# Shaping an antibody Fv against an ABM domain protein

The starting design is an antibody Fv that sits with loops from both chains against helices and loops of an ABM domain-containing protein from unclassified Chloroflexota.

Target: MPRIVVTAAVKDVEAWLKFKPELIAQMSAVASDGTSYVAMDGSNRVASTWDVPDMEAFQAAQTAASAEMAEAMERYGMIPPATVYIEK

Starting design: VH: EVQLVESGAEVKKPGASVKVSCKASGYTFTDFYMHWVRQAPGQRLEWMGWIMTYVGVAKYSQKFQDRVTITRDTSASTAYMELSSLRSEDTAIYYCARKVFYDEEYDGGYTLVVKIYWGQGTLVTVSS VL: QSALTQPASVSGSPGQSITISCTGTSSDIGDDNVISWFQQHPGKAPKLMLYDLPGITSGVSSRFSGSKSGNTASLTISGLQAEDEADYYCSSQEPNGTVVFGGGTKLTVL

This is the structural model for those sequences.
Amino acid sequence: MPRIVVTAAVKDVEAWLKFKPELIAQMSAVASDGTSYVAMDGSNRVASTWDVPDMEAFQAAQTAASAEMAEAMERYGMIPPATVYIEK
Amino acid sequence: EVQLVESGAEVKKPGASVKVSCKASGYTFTDFYMHWVRQAPGQRLEWMGWIMTYVGVAKYSQKFQDRVTITRDTSASTAYMELSSLRSEDTAIYYCARKVFYDEEYDGGYTLVVKIYWGQGTLVTVSS
Amino acid sequence: QSALTQPASVSGSPGQSITISCTGTSSDIGDDNVISWFQQHPGKAPKLMLYDLPGITSGVSSRFSGSKSGNTASLTISGLQAEDEADYYCSSQEPNGTVVFGGGTKLTVL
Repeated sequence: MPRIVVTAAVKDVEAWLKFKPELIAQMSAVASDGTSYVAMDGSNRVASTWDVPDMEAFQAAQTAASAEMAEAMERYGMIPPATVYIEK
Repeated sequence: EVQLVESGAEVKKPGASVKVSCKASGYTFTDFYMHWVRQAPGQRLEWMGWIMTYVGVAKYSQKFQDRVTITRDTSASTAYMELSSLRSEDTAIYYCARKVFYDEEYDGGYTLVVKIYWGQGTLVTVSS
Repeated sequence: QSALTQPASVSGSPGQSITISCTGTSSDIGDDNVISWFQQHPGKAPKLMLYDLPGITSGVSSRFSGSKSGNTASLTISGLQAEDEADYYCSSQEPNGTVVFGGGTKLTVL
């Protein structure tokens, strides 16, 4: 199952970690098995990894729900842009 | 309930070091960051640094980075702040503090409530 | 390192609204910084009154509200009460993880 890595900056790392259950729910149609990572240097950079069984569905969902994604990112204190890495 | 209990007041001479402890209870110590903040009498609050209690990595205020060391002992649920080369202007109350986020349910979803818990404060007096 | 600038004192009468300002550089009071406001009564530890993230609340009375514009954050207290008389501090958590406090404002309720 293909995995992705998503990296971003956040306004508050502890708050971002606490919002994770809502992020999992929002991603549930296209991604599963979300795991969160924080920077060891104490910076505000974070990462998450996800299983994405259908990459085309994932990309289509992000395009179709771009306004909803932007609102969710602001609510969770994510600082755009997010960077997505694809497993090779 | 979340509690932060600091070690007792200390009197030190210039040039000495002090190590203040902060014992946490009522939550999982390794889930969150611990901050250290001081306040000299009649003066503003000063942030000294924080520690990621899970991994033990600390970040320091530029003002204090050469003299402060923040550590923790996970088995004792205790954080420590050590300040070296003490001067009279280091006379202050030293606080540990942490943020706690609570889920609060409302119509149509959840919101987070943030509270900050403070230790009772440790007075460190530096006098000759 | 740098400090946030607050007025040394403000005053108001019971029932009025007052605003306390907190000014810094763009790196101190930017869109990506988290601004907090604290109330401190004499002899007590500070209490968090406002936290500047949309999905998060401090749970404190709605009489306390905040705004941010340019390099200035503001705390507004409406319906002033005698117990609001205290010192008020702003703080900013910068994107690099560091925290800075303002110099504090003494609020007097006349």

Binder residues are marked heavy or light, and all others belong to the target. Numbering runs sequentially along each chain, not by an antibody scheme. Structures and outcomes alike come from computation, with nothing measured in an assay.

Heavy Lys99 forms salt bridges with target Asp12 and Glu14, while heavy Phe101 and heavy Leu112 cover the helical surface from Glu14 to Phe19. The light chain gathers around Lys11. Each round changes the parent sequence, meaning the best design so far.

## The heavy CDR3 and its surroundings

Round 1 changes heavy Asp103 to Val, heavy Tyr106 to Phe and light Gly97 to Lys. The aspartate grazes Lys18, the glycine grazes Gly42, and the tyrosine has no lasting contact. What is the consequence for binding?

Prediction: A steep decline. The variant cannot be placed reliably, so contacts offer no explanation.

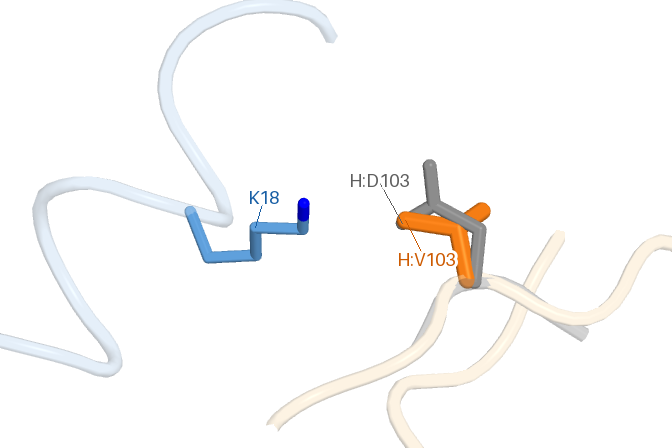
Heavy Asp103 to Val near target Lys18, overlaid on the parent's pose, with the old side chain gray, the new orange and the target blue. Dashes in these pictures mark polar contacts in a single prediction; only those that persist from model to model count as bonds in the text.

Round 2 changes heavy Phe101 to Ser, heavy Leu112 to Phe and light Asp32 to Ile. The original phenylalanine covers Glu14, Ala15 and Lys18, the leucine Lys18 and Phe19, and the aspartate Ile79. Is this the better binder?

Prediction: No, predicted worse. Both new heavy residues meet only Lys18, while the isoleucine keeps Ile79. Thinner coverage of the helix may be responsible.

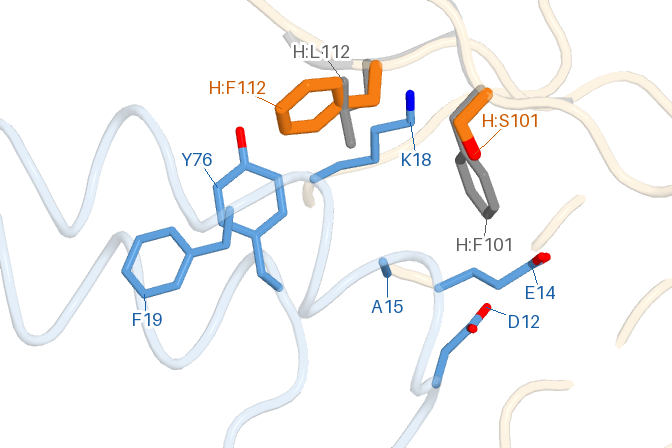
Heavy Phe101 to Ser and heavy Leu112 to Phe near target Lys18 and Phe19.

Round 3 changes heavy Tyr33 to Ile, light Asp32 to Trp, light Pro54 to His and light Pro95 to Gln. In order, the originals touch Glu14, Ile79, the Glu74–Arg75 pair (faintly) and Asn44. How is affinity affected?

Prediction: No discernible effect. Contact with Glu14 fades, perhaps offset by added packing against Pro80, Glu74 and Asn44.

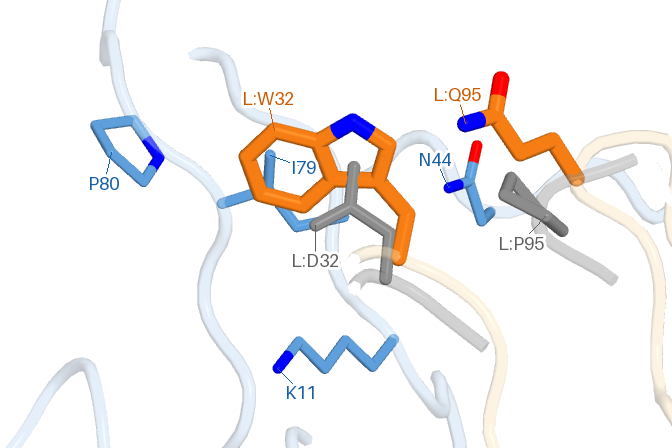
Light Asp32 to Trp and light Pro95 to Gln near target Asn44, Ile79 and Pro80.

Round 4 changes heavy Tyr33 to Lys, heavy Phe101 to Val, heavy Leu112 to Met and light Pro54 to Glu. The heavy originals line the Glu14–Phe19 surface, and the proline brushes Glu74 and Arg75. What happens to binding?

Prediction: A large decline. No dependable pose emerges, possibly because several helix contacts are disturbed together.

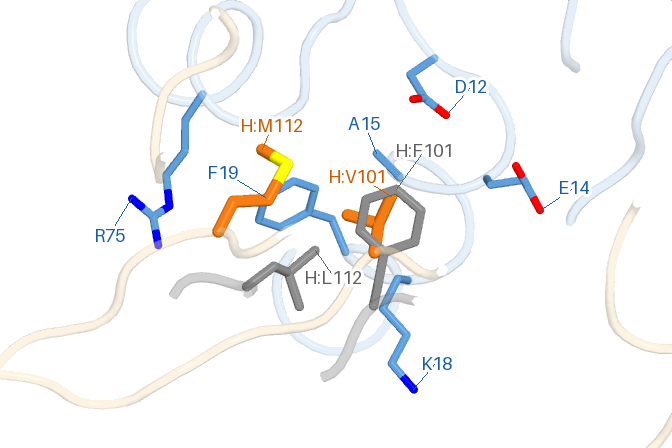
Heavy Phe101 to Val and heavy Leu112 to Met on the parent's pose, near target Lys18 and Phe19.

## Around target Lys11, Met40 and Glu22

Round 5 changes heavy Phe32 to Leu, heavy Tyr54 to Glu and light Val34 to Thr. The phenylalanine rests on Glu14 and the valine on Lys11; the tyrosine has no regular partner. Does this variant bind better?

Prediction: Yes, predicted better, and it becomes the parent sequence. The leucine reaches Val13 as well as Glu14, and the threonine, valine-sized but bearing a hydroxyl, hydrogen-bonds to the Lys11 backbone. Either could help, and the glutamate may contribute without direct contact.

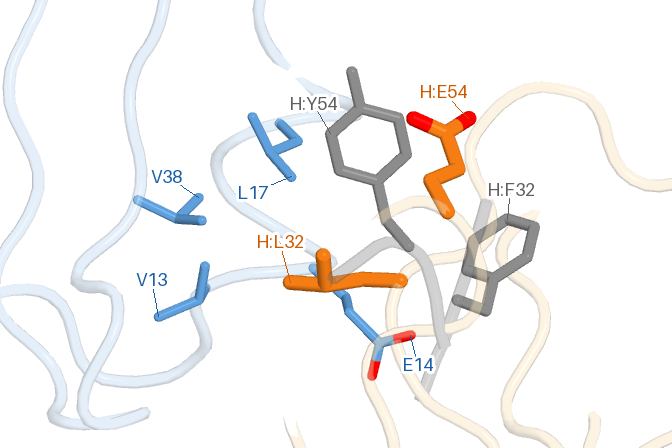
Heavy Phe32 to Leu and heavy Tyr54 to Glu, with target Val13 and Glu14.

Round 6 changes heavy Met52 to Phe, heavy Val57 to Phe and light Asn33 to Ser. Both heavy originals lie against Met40, while the asparagine stands clear. What is the effect on affinity?

Prediction: Nothing discernible. Heavy Phe52 meets Met40 and Gly42, and heavy Phe57 meets Asp41, apparently an even trade.

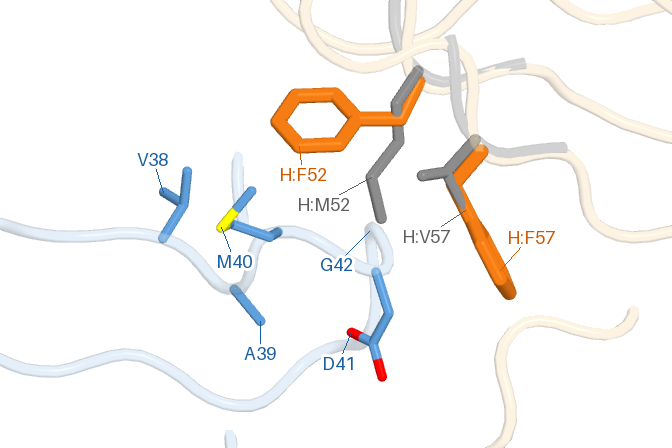
Heavy Met52 to Phe and heavy Val57 to Phe near target Met40 and Asp41, with the parent overlaid on the variant's pose.

Round 7 changes heavy Tyr110 to Thr, light Gly30 to Asn, light Ile56 to Val and light Pro95 to Ser. The tyrosine skims Glu22 and Arg75, the glycine lacks a partner, the isoleucine touches Phe19, and the proline bonds with Asn44 backbone to backbone. What follows for binding?

Prediction: Improvement, and all these changes enter the parent sequence. Heavy Thr110 packs against and hydrogen-bonds to Glu22, and heavy Thr111 bonds to Arg75. Light Thr34 trades its Lys11 bond for packing. The new polar contacts may help, but no change is isolated.

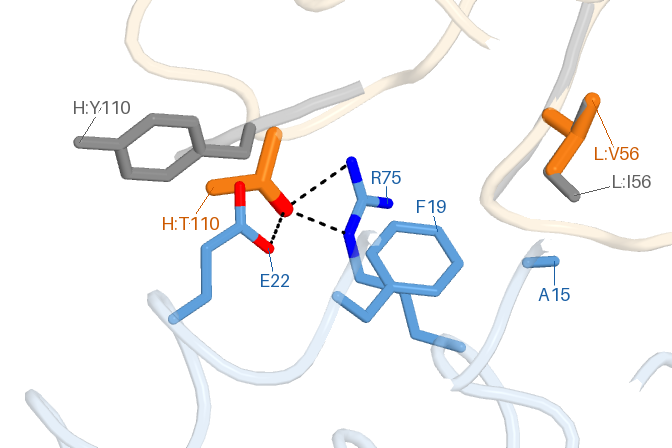
Heavy Tyr110 to Thr and light Ile56 to Val near target Phe19, Glu22 and Arg75.

## The Lys11 to Glu14 stretch

Round 8 changes heavy Tyr33 to Gln, light Thr34 to Arg and light Gly97 to Lys. The tyrosine leans on Glu14, the threonine on Lys11, and the glycine grazes Gly42 and Ser43. Is binding stronger?

Prediction: No, predicted worse. Although the new lysine forms a salt bridge with Asp41, the arginine puts positive charge beside Lys11, a likely source of repulsion.

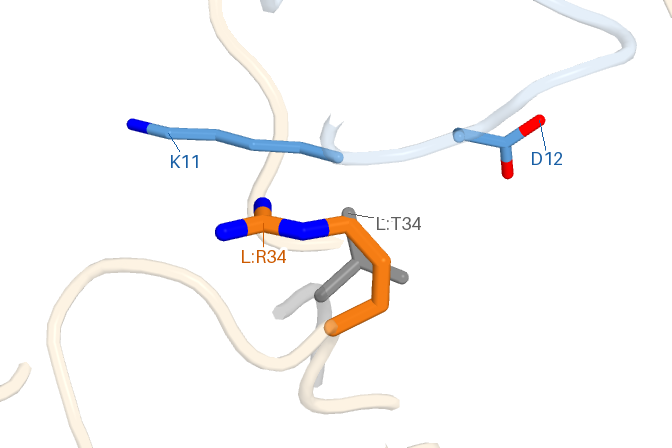
Light Thr34 to Arg near target Lys11 and Asp12.

Round 9 changes heavy Tyr33 to Arg, heavy Phe101 to Pro, heavy Thr110 to Gly and light Thr34 to Ile. The originals contact Glu14, the Glu14–Lys18 surface, Glu22 and Lys11, respectively. How does affinity respond?

Prediction: Affinity decreases. The arginine bonds to the Gly42 backbone instead of covering Glu14, the proline misses Ala15, and the glycine gives up Glu22. These losses plausibly add up.

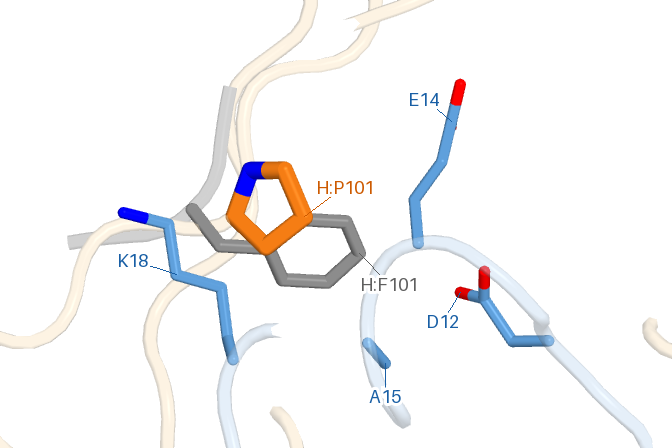
Heavy Phe101 to Pro near target Glu14, Ala15 and Lys18.

Round 10 changes heavy Leu32 to Ile and heavy Tyr33 to Ser, both against Glu14, and light Leu53 to Arg, against Lys11. What is the binding consequence?

Prediction: A sharp decline. Arginine could repel Lys11, but without a trustworthy pose this remains a guess.

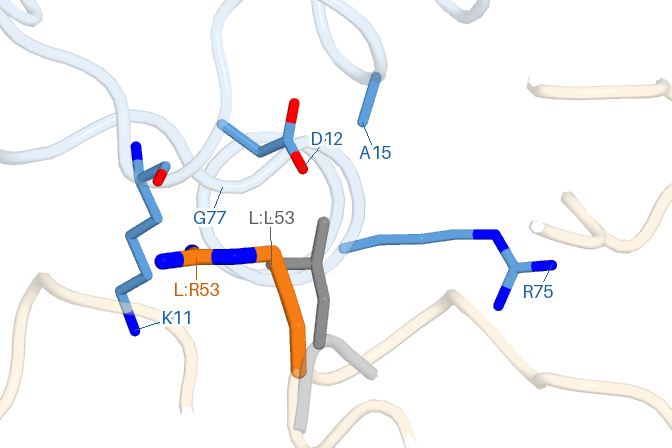
Light Leu53 to Arg on the parent's pose, near target Lys11 and Arg75.

Round 11 changes heavy Tyr33 to Ala, heavy Phe101 to Leu, heavy Thr110 to Arg and light Pro54 to Gly. The heavy originals cover Glu14, Ala15, Lys18 and Glu22 between them; the proline skims Glu74 and Arg75. Is this a better binder?

Prediction: No, predicted far worse. The pose shifts. The leucine keeps the helix contacts, but the alanine hardly reaches Glu14 and the Glu22 bond disappears, which may loosen the fit.

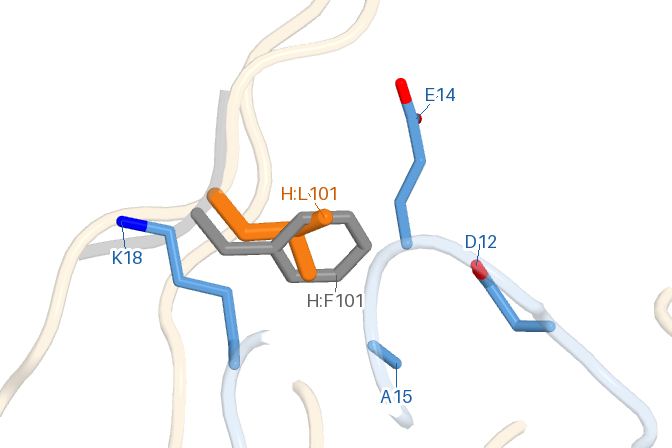
Heavy Phe101 to Leu near target Glu14, Ala15 and Lys18.

Round 12 changes heavy Thr30 to His, heavy Met52 to His, light Thr34 to Glu and light Leu53 to Glu. Heavy Thr30 has no stable contact, the methionine touches Met40, and both light originals touch Lys11. What happens to affinity?

Prediction: It decreases. Light Glu53 gains a salt bridge with Lys11, but packing there and at Met40 thins, and heavy Leu112 leaves the helix. The charge pair seems insufficient compensation.

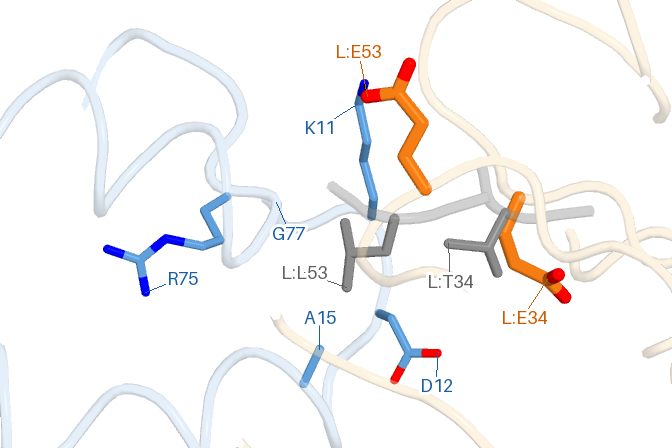
Light Leu53 to Glu and light Thr34 to Glu near target Lys11 and Asp12.

## The helical face and the Ile79 edge

Round 13 changes heavy Thr110 to Tyr, light Thr34 to Ile and light Asn96 to Ser. The originals respectively bond to Glu22, rest on Lys11 and brush the Asp41–Ser43 loop. What consequence has this for binding?

Prediction: None apparent. The tyrosine lies against Phe19 and Glu22 with a backbone bond to Arg75, and the isoleucine keeps Lys11. Packing may substitute for the Glu22 hydrogen bond.

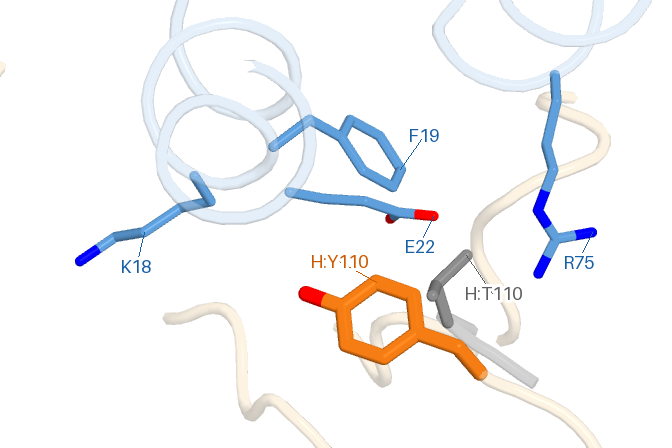
Heavy Thr110 to Tyr near target Phe19, Glu22 and Arg75.

Round 14 changes heavy Phe29 to Asn, heavy Thr30 to Glu and heavy Phe101 to Trp. Only the last original holds the target, at Glu14, Ala15 and Lys18. Does the variant bind better?

Prediction: No, predicted comparable. The tryptophan adds Asp12 and the glutamate pairs with Lys18, but heavy Lys99 loses its Glu14 salt bridge, perhaps cancelling the gains.

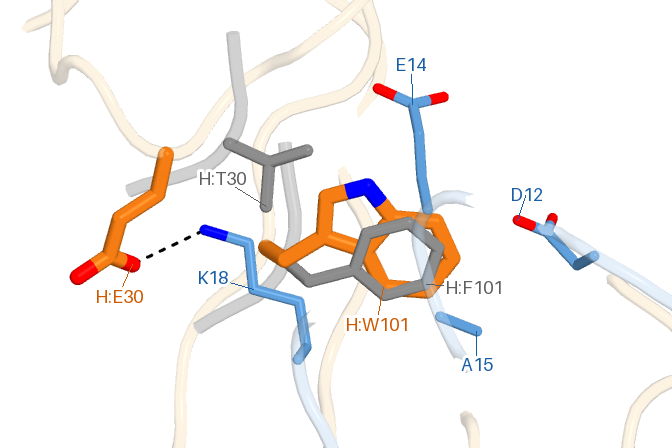
Heavy Phe101 to Trp and heavy Thr30 to Glu near target Asp12, Glu14 and Lys18.

Round 15 changes heavy Phe29 to Tyr, light Asp32 to Glu and light Tyr51 to Phe. Heavy Phe29 stands clear, the aspartate touches Ile79, and light Tyr51 hydrogen-bonds to Asp12. How is affinity affected?

Prediction: Affinity falls. The glutamate keeps Ile79, while light Phe51 meets Asp12 without a hydroxyl. Pressing a nonpolar ring against that carboxylate may be costly.

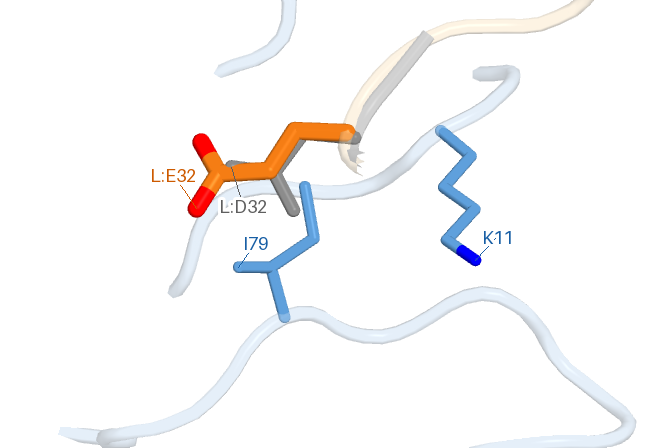
Light Asp32 to Glu near target Lys11 and Ile79.

Round 16 changes heavy Phe29 to Glu, heavy Phe101 to Tyr and light Pro54 to His. The first original lacks contact, the second covers Glu14, Ala15 and Lys18, and the third grazes Glu74 and Arg75. What difference does this make to binding?

Prediction: Essentially none. The tyrosine adds a hydrogen bond to Asp12, and the histidine settles against Glu74 and Arg75. The retained ring probably preserves the helix fit.

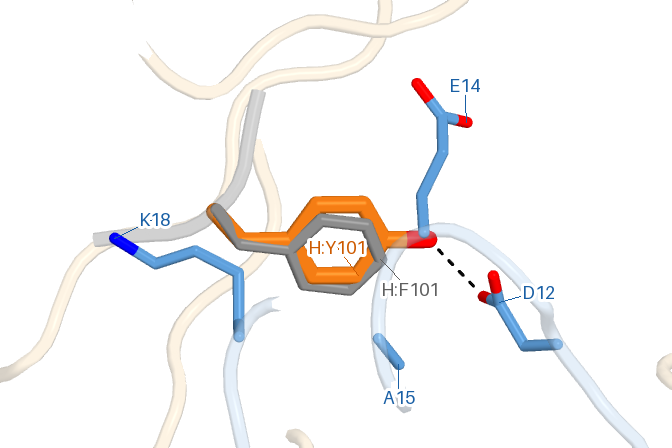
Heavy Phe101 to Tyr near target Asp12, Glu14 and Lys18.

Round 17 changes heavy Thr30 to Asn, heavy Leu32 to Trp, heavy Tyr33 to Pro and heavy Leu112 to Tyr. The threonine has no regular partner, the next two originals touch Glu14, and the last touches Lys18 and Phe19. Is binding improved?

Prediction: No, predicted much worse, with no reliable placement. A bulky tryptophan beside a backbone-restricting proline might distort heavy CDR1.

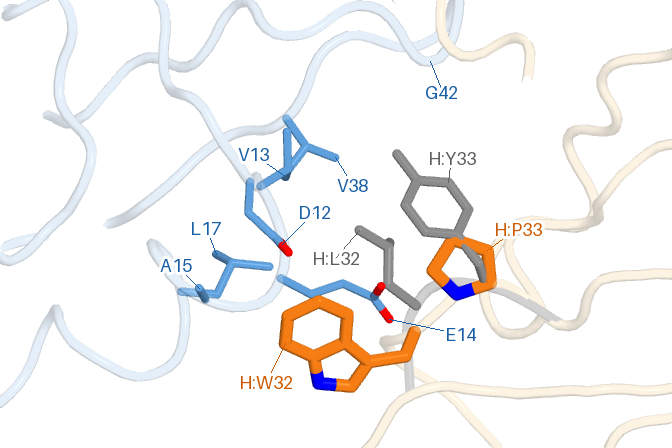
Heavy Leu32 to Trp and heavy Tyr33 to Pro on the parent's pose, near target Val13 and Glu14.

Round 18 changes light Asp32 to Trp, light Tyr51 to Asn and light Val56 to Lys. The originals contact Ile79, Asp12 and Phe19, respectively. What is the effect on affinity?

Prediction: No discernible effect. The tryptophan keeps Ile79, but the other two lose contact, and heavy Leu112 leaves Lys18 and Phe19. New packing by heavy Leu32 on Leu17 and Val38, and heavy Trp50 on Asp41, may compensate.

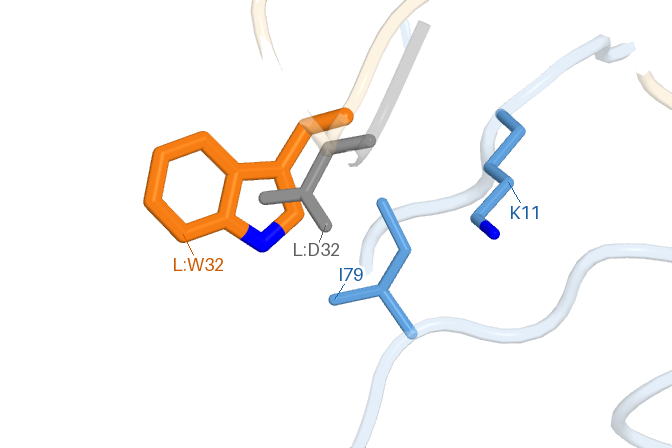
Light Asp32 to Trp near target Lys11 and Ile79.

## The whole interface

The best design comes from round 7 and is predicted to bind far better than the start, with a confidently modelled interface. Its heavy chain carries Phe32 to Leu, Tyr54 to Glu and Tyr110 to Thr; its light chain carries Gly30 to Asn, Val34 to Thr, Ile56 to Val and Pro95 to Ser.

Final design: VH: EVQLVESGAEVKKPGASVKVSCKASGYTFTDLYMHWVRQAPGQRLEWMGWIMTEVGVAKYSQKFQDRVTITRDTSASTAYMELSSLRSEDTAIYYCARKVFYDEEYDGGTTLVVKIYWGQGTLVTVSS VL: QSALTQPASVSGSPGQSITISCTGTSSDINDDNTISWFQQHPGKAPKLMLYDLPGVTSGVSSRFSGSKSGNTASLTISGLQAEDEADYYCSSQESNGTVVFGGGTKLTVL

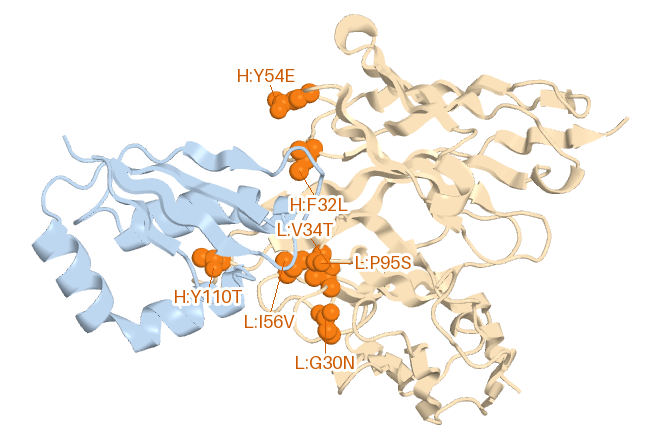
The final complex, with the target pale blue, the binder pale orange and side chains differing from the start as orange spheres.

Because changes always come in groups, preferences at single positions are inferences. Along the target's Asp12–Phe19 surface, the predictions favor an aromatic ring at heavy 101, leucines at heavy 32 and 112, and tyrosine or perhaps isoleucine at heavy 33, with heavy Lys99 pairing with the acids. Threonine or tyrosine at heavy 110 suits Glu22.

Around Lys11, they favor uncharged packing: threonine or isoleucine at light 34 and leucine at light 53. The edges are more forgiving, accepting tryptophan at light 32 and phenylalanines at heavy 52 and 57.

The predictions argue against charge of either sign at light 34 or 53, lysine at light 97, a nonaromatic heavy 101, and possibly phenylalanine at light 51. Above all, they favor keeping the helix covered, since no variant whose new side chain forms a salt bridge is predicted to outdo its parent.